Interviewer: What is the target?

Designer: A carrier domain-containing protein from Streptosporangium, possibly just one domain of it. The site combines a largely hydrophobic helical surface with neighbouring loops and several acidic residues.

Interviewer: The target sequence is: MTEPLAIGIAGMISTACEGRLTPEEILGSDISLSALGVTSLAVLRLIDAVEERFDVLLDLGGSAAYLDSFPLLVGHVDATLASRVVVVEIARSR

The starting binder, a nanobody, is: QVQLQESGGGLVQAGSSLRLACAATGSNGIIFGMGWYRQAPGKQRGMVAIIKSSGGTKYADSVKGRFTISRDNAKNTVYLQMNSLKPEDTATYYCHARAFLIGGPNFDFSVYWGQGTQVTVSS

Here is the predicted structure of the unmutated complex.
Amino acid sequence: MTEPLAIGIAGMISTACEGRLTPEEILGSDISLSALGVTSLAVLRLIDAVEERFDVLLDLGGSAAYLDSFPLLVGHVDATLASRVVVVEIARSR
Amino acid sequence: QVQLQESGGGLVQAGSSLRLACAATGSNGIIFGMGWYRQAPGKQRGMVAIIKSSGGTKYADSVKGRFTISRDNAKNTVYLQMNSLKPEDTATYYCHARAFLIGGPNFDFSVYWGQGTQVTVSS
């Protein structure tokens, strides 16, 4: 269930762009974030916001191409959160 | 290219303190996060502490309350204050840095590692 996550991340992108794109424009678009005019500086702000909001570390050691794609970014965050939840549940069940 | 130099490791008794330092030099980009990972023999390298350019910090559960990360932005240097050291803290400690590279393709991010400094805690 990623829809609330997608809405939240779209809001963070909008904030990182200082409101130049609305969350609705981001959610409704099929083109890359760079094609929508999201700058690398805005992506830096976005990385910080996402990591702080969700208490995660985004993978920057491999390909960062997912940062340029809204659905791939949402998927990456969702997968990272799912990994943390699974580990915690396993530890508690023991 | 970013070069990271660690210092401050050593051999200490349990309950002692150490302070690690990591200085970053030679960057063509913006360093926006620095931190420490550690690796004991036969174990995977694991996160210890990270400090973001915003000042936000993140710690491994095993070190919370004992270790404190801080940063001197003017010197591009991060510090790890390690108090109440335990034998389980014995490891090679690696500095790492996250950078955005100016002049590259869109969203050109990279990660850099130091050579490592040994911390050994005897009981």

How do we judge changes to it?

Designer: Every structure and binding verdict here comes from computation, not experiment. Numbering runs sequentially along each chain, with no antibody scheme. The baseline is the best design so far, and mutations are always in the binder.

Interviewer: Round one makes F32Y in CDR1, with F100S and N106S in CDR3.

Designer: Predicted affinity decreases sharply. Originally, Phe32 rests on the target's Leu44 and Leu60, Phe100 meets Ser40, and Asn106 grazes the surface. The variant has no reliable pose, so I can only suspect that making both rings' positions more polar is costly.

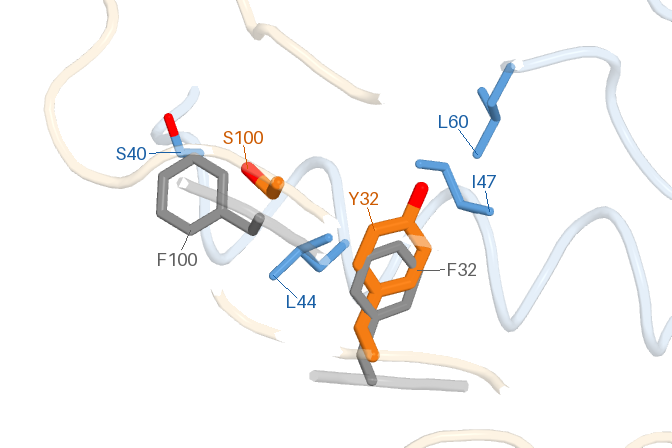
F32Y and F100S near target Ser40, Leu44 and Leu60, with old side chains gray, new ones orange and target residues blue. Each close-up shows one of several predicted models, with close polar atoms joined by dashes; a bond that most other predictions lack is treated as absent in the text.

Interviewer: What about S54A in CDR2, plus R98I, F107G and F109D in CDR3?

Designer: The predicted effect is strongly negative, with no dependable pose. The baseline's Arg98 forms a salt bridge with target Glu51, while Phe107 and Phe109 cover Val43 and Leu67. Removing that charge and both rings, and offering aspartate to a hydrophobic patch, probably outweighs any change at the non-contacting Ser54.

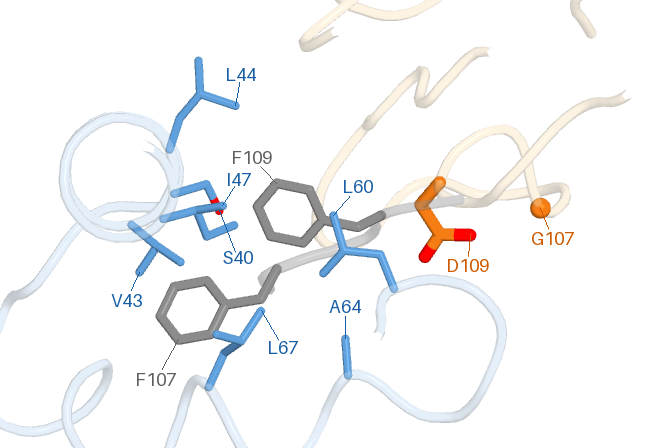
F107G and F109D, overlaid on the earlier pose, near target Val43, Ile47 and Leu67.

Interviewer: Next come G56S in CDR2, and F100V and I102L in CDR3.

Designer: The modelled interaction gets stronger. Ser56 hydrogen-bonds to target Glu52, where glycine had no steady contact. Val100 only brushes Ser40 and Leu44, and position 102 stays uninvolved. The binder's Ile30 also reaches Leu44, though Lys58 loses a hydrogen bond to Asp55's backbone. Credit can't be divided, and all three enter the baseline.

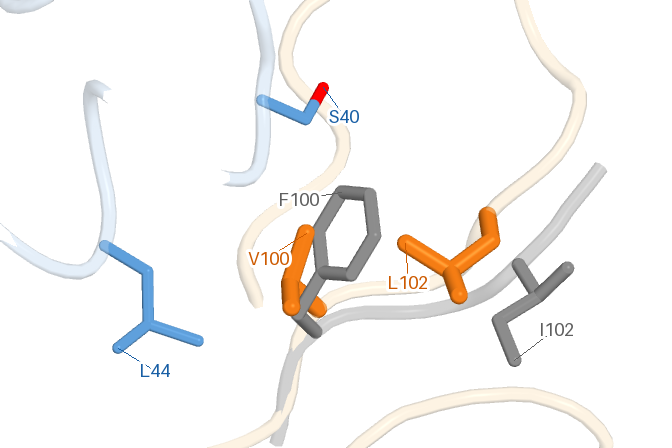
F100V and I102L with target Ser40 and Leu44.

Interviewer: And F32Y with F107Y, each adding a hydroxyl?

Designer: This is expected to be a much weaker binder. Tyr107 hydrogen-bonds to the backbone of target Ser34 and Val38, but loses Leu33 and Thr39, while Tyr32 loses Ile47. The binder's Ile30 leaves Leu44, and Arg98 drops its hydrogen bond to Leu58's backbone. The new bonds apparently don't repay those losses.

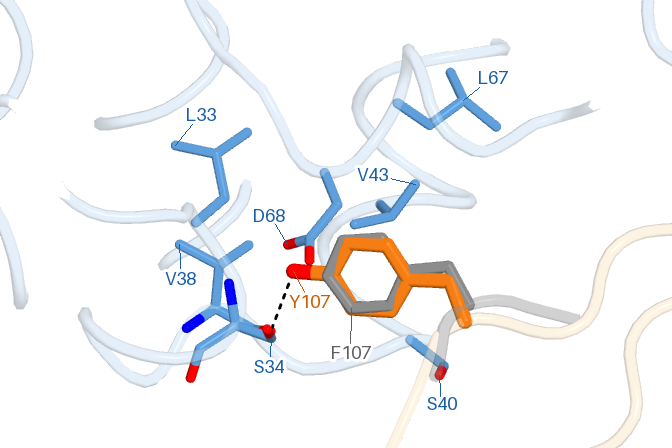
F107Y among target Leu33, Ser34, Val38 and Val43.

Interviewer: Round five combines I30V and F32W in CDR1 with S54K and F107S.

Designer: Predicted affinity decreases. Trp32 keeps phenylalanine's contacts and adds target Asp48, but Val30 falls short of Leu44, and Lys54 finds no partner. Ser107 gives up the ring's whole patch, from Leu33 and Val43 to Asp68. That lost packing seems to outweigh gains elsewhere, including a backbone hydrogen bond from the binder's Gly104 to Ser40.

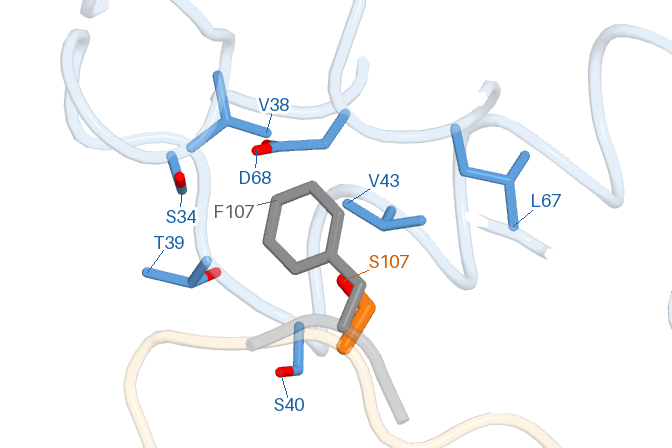
F107S beside target Ser34, Val43, Leu67 and Asp68.

Interviewer: How do K52Q and S56Y in CDR2 fare with R98W and F107T?

Designer: The modelled interaction gets far weaker, and its geometry is uncertain. Lys52 and Arg98 both pair with target Glu51 in the baseline, and neutral replacements cannot supply those salt bridges. Ser56's hydrogen bond and Phe107's packing are also at stake, so there are several possible causes.

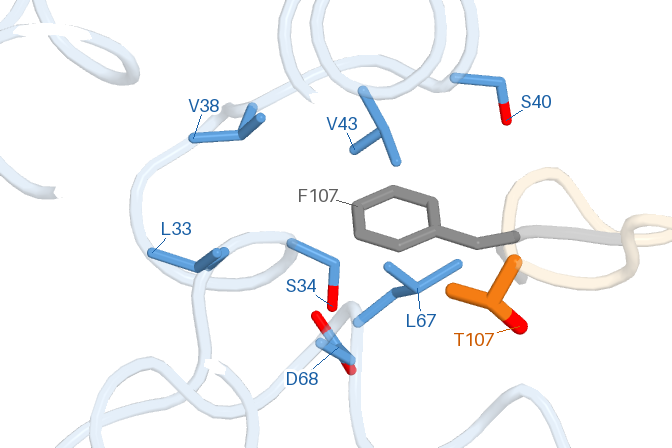
F107T, placed on the earlier pose, near target Ser34, Val43 and Leu67.

Interviewer: What happens with K58W in CDR2 and R98I?

Designer: Predicted affinity drops steeply. Trp58 lies against target Asp55, Val56 and Leu57, but lacks lysine's salt bridge to Asp55. Ile98 still touches Leu60, yet loses the Glu51 bridge and the hydrogen bond to Leu58's backbone. I infer that hydrophobic contact is a poor substitute for charge along this acidic edge.

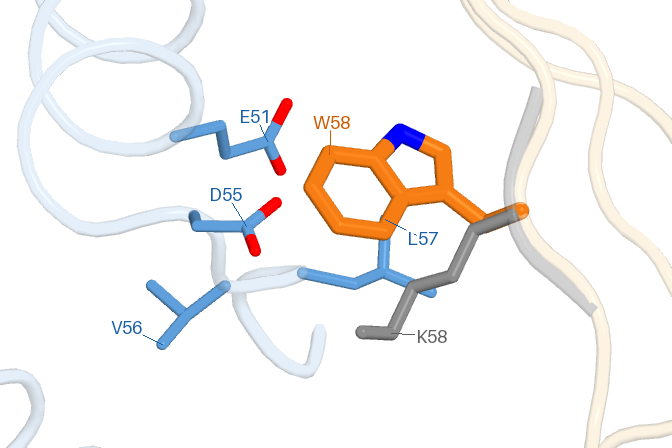
K58W near target Asp55, Val56 and Leu57, with the old binder overlaid on the new pose.

Interviewer: Round eight has three tyrosines: F32Y, S56Y and F107Y.

Designer: The predicted effect is negative. Tyr107 keeps the phenylalanine's contacts and adds backbone hydrogen bonds to target Ser34 and Val38. Tyr56 leans on Glu52 and hydrogen-bonds to Asp55. However, Tyr32 retains only Leu44, and the binder's Ile30 disengages. The loss is milder than round four's, so Tyr56 may help in this setting.

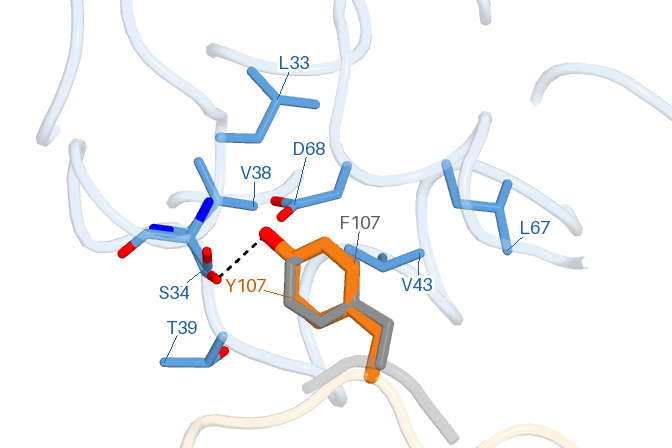
F107Y with target Ser34, Val38, Leu67 and Asp68.

Interviewer: Then I30Y, S54T, N106E and F107I?

Designer: Predicted affinity is essentially unchanged, so the baseline stays. Ile107 covers less than phenylalanine but holds target Val43, Leu67 and Asp68. Tyr30 keeps Leu44, and Thr54 stays out of contact. Glu106 gains a backbone hydrogen bond to Ser40, and the binder's Leu102 settles against Ser40 and Leu41, perhaps offsetting the smaller footprint.

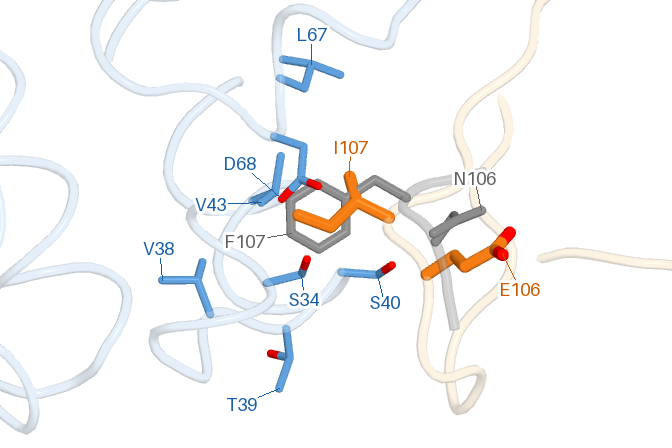
F107I and N106E near target Ser40, Val43, Leu67 and Asp68.

Interviewer: What do I30F and G33A, both in CDR1, do?

Designer: They give what is expected to be a stronger binder, and both are carried forward. Phe30 meets target Leu44 as isoleucine did, and position 33 remains out of contact. Phe32 loses Ile47, but Leu102 again engages Ser40 and Leu41. That also happened with Tyr30, so a ring there may help position CDR3, though alanine could contribute by stiffening CDR1.

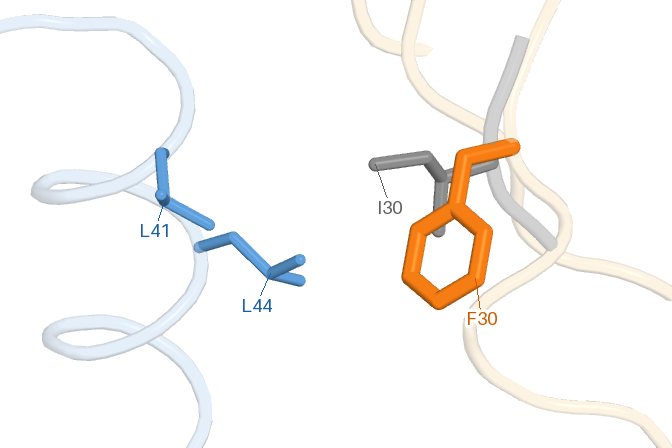
I30F beside target Leu41 and Leu44.

Interviewer: Round eleven brings K58F, R98Y, V100T and F107H.

Designer: The modelled interaction becomes much weaker, with no trustworthy pose. Aromatic rings can't reproduce the salt bridges from Lys58 to target Asp55 and Arg98 to Glu51. Histidine also brings polarity to Phe107's largely hydrophobic patch. These look likelier causes than changing the peripheral Val100.

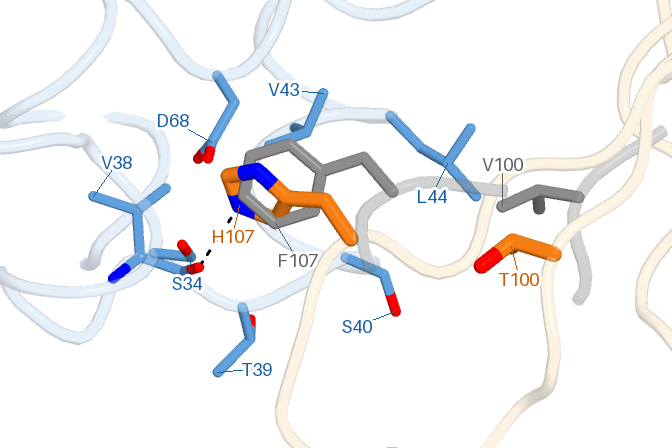
F107H and V100T near target Ser40, Val43 and Leu44.

Interviewer: And L102H with F107V, both in CDR3?

Designer: Predicted affinity decreases greatly. His102 loses leucine's hold on target Ser40 and Leu41, and Val107 reaches only Val43. Two neighbouring patches are uncovered together, which plausibly explains the size of the drop.

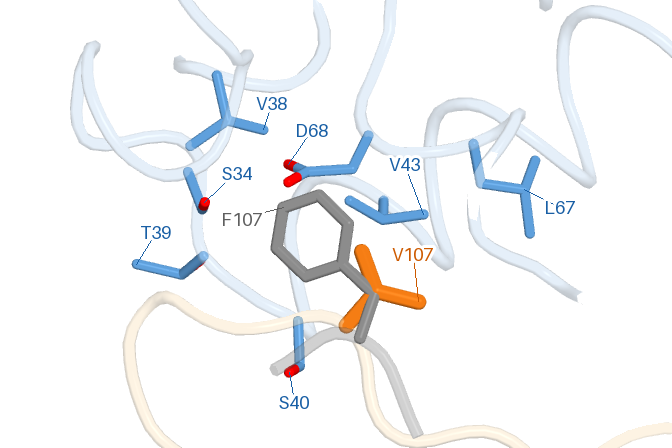
F107V with target Ser40, Val43 and Leu67.

Interviewer: Next are L101D, G104S, N106E and V111T, all in CDR3.

Designer: The predicted effect is positive, and all four join the baseline. Glu106 makes a backbone hydrogen bond to target Ser40, which asparagine only skimmed. Positions 101 and 104 stay marginal, and Thr111, similar in shape to valine, keeps Leu60 and Gly61. The hydrogen bond may help, but the contacts say little about the other mutations.

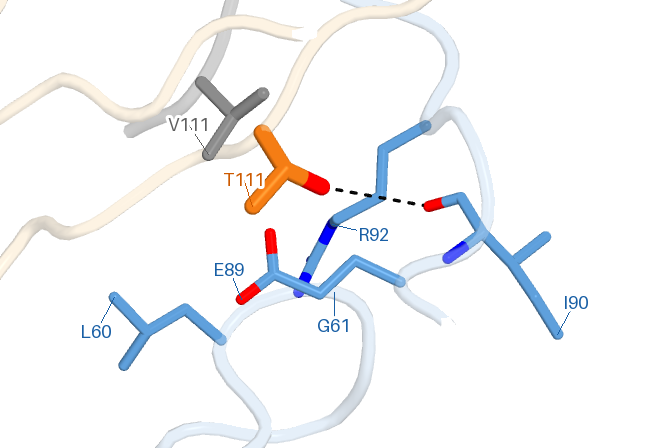
V111T near target Leu60 and Gly61.

Interviewer: What about reverting one, D101L, alongside F107G?

Designer: The modelled interaction gets weaker. Position 101 remains marginal, while Gly107 leaves the ring's patch almost bare. The binder's Leu102 loses Leu41, and Glu106 loses its Ser40 bond and sits near target Asp68, where like charges may repel. The ring may therefore organise the loop as well as cover the target.

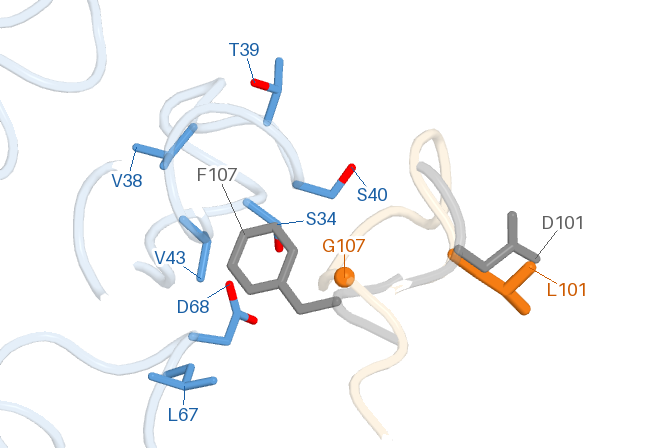
F107G and D101L near target Ser40, Val43 and Asp68.

Interviewer: Round fifteen changes the CDR3 neighbours, with F109V and S110L.

Designer: We expect a far weaker binder, and it can't be placed reliably. In the baseline, Phe109 spans target Val43, Leu44, Ile47, Leu60 and Leu67, while Ser110 just brushes Leu60. Valine is probably too short for that hydrophobic surface, though Leu110 could also interfere.

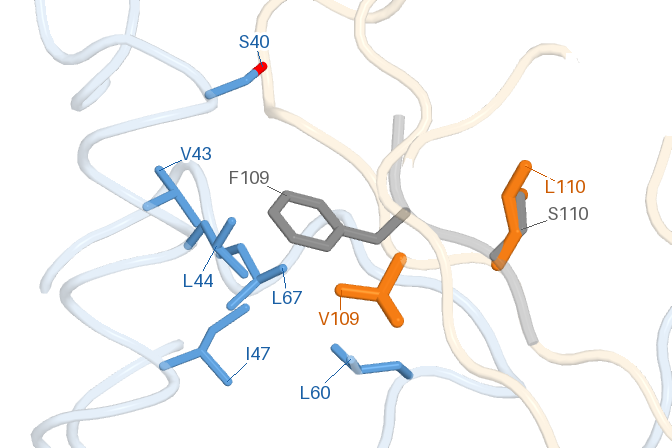
F109V and S110L, superposed on the earlier pose, near target Val43, Ile47 and Leu60.

Interviewer: How about F30T, L102I, F107L and F109L?

Designer: The predicted effect is heavily negative. Thr30 loses target Leu44, and Ile102 loses Ser40 and Leu41. Leu107 keeps only Ser40 and Val43, and Leu109 hardly reaches Ile47 and Leu67. The CDR3 replacements are all hydrophobic, which suggests that size and shape matter too.

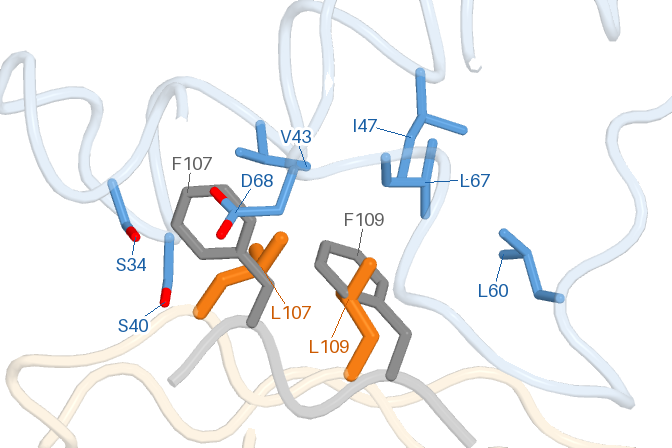
F107L and F109L near target Ser40, Val43, Ile47 and Leu67.

Interviewer: Then S56H, K58W and R98Y?

Designer: Predicted affinity falls a long way. His56 loses serine's now faint contact with target Glu52. Trp58 spreads over Glu51 and Asp55 to Leu57, and Tyr98 keeps Leu60, but both salt bridges vanish, along with the bond to Leu58. The binder's Lys52 also loses a bridge to Asp48, and Thr111 disengages. Again, bulk seems unable to replace charge.

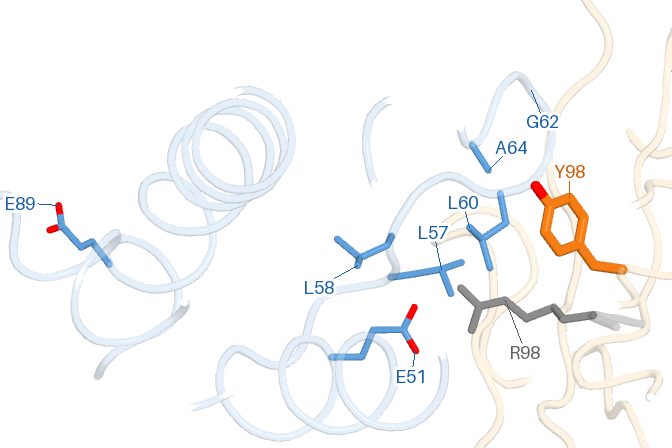
R98Y near target Glu51, Leu58 and Leu60.

Interviewer: And F32M with S110I and T111R?

Designer: The modelled interaction gets dramatically weaker, leaving no credible pose. All three original residues touch target Leu60, Ser110 only lightly. A flexible methionine, a bulkier isoleucine and a long, charged arginine may together spoil that fit, but none can be singled out.

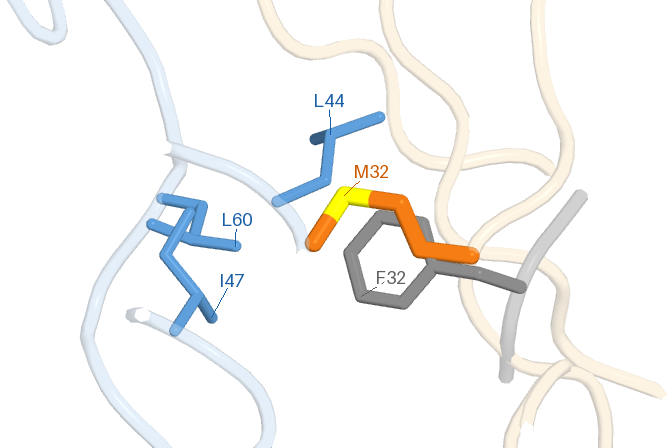
F32M beside target Leu44, Ile47 and Leu60.

Interviewer: Which design is best overall?

Designer: Round thirteen's, which carries I30F, G33A, G56S, F100V, L101D, I102L, G104S, N106E and V111T. Its modelled interface is confident, and it is expected to be a much stronger binder than the start.

Its sequence is: QVQLQESGGGLVQAGSSLRLACAATGSNGFIFAMGWYRQAPGKQRGMVAIIKSSGSTKYADSVKGRFTISRDNAKNTVYLQMNSLKPEDTATYYCHARAVDLGSPEFDFSTYWGQGTQVTVSS

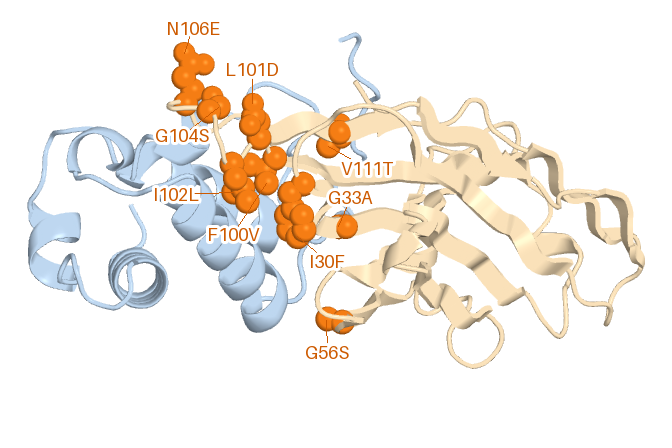
The final complex, with the target pale blue, the binder pale orange and side chains that differ from the start as orange spheres.

Interviewer: So what does this target want from a binder?

Designer: The predictions favor broad hydrophobic coverage beside paired charges. Phe107 and Phe109 cover the target around Val43 and Leu67, Phe30 and Phe32 meet Leu44, and Leu102 reaches Leu41. A compact residue at 111 fits against Leu60, while the binder's Met47 and Ile50 rest on Leu57. Positive side chains at 52, 58 and 98 answer the target's Asp48, Glu51 and Asp55, and the backbone at 106 bonds to Ser40.

Since the mutations come in groups, single-position lessons are tentative. Still, the predictions favor keeping those positive charges and avoiding tyrosine at 32 or smaller side chains at 109. They also disfavor small or polar residues at 107, where only isoleucine breaks even, and only alongside other mutations.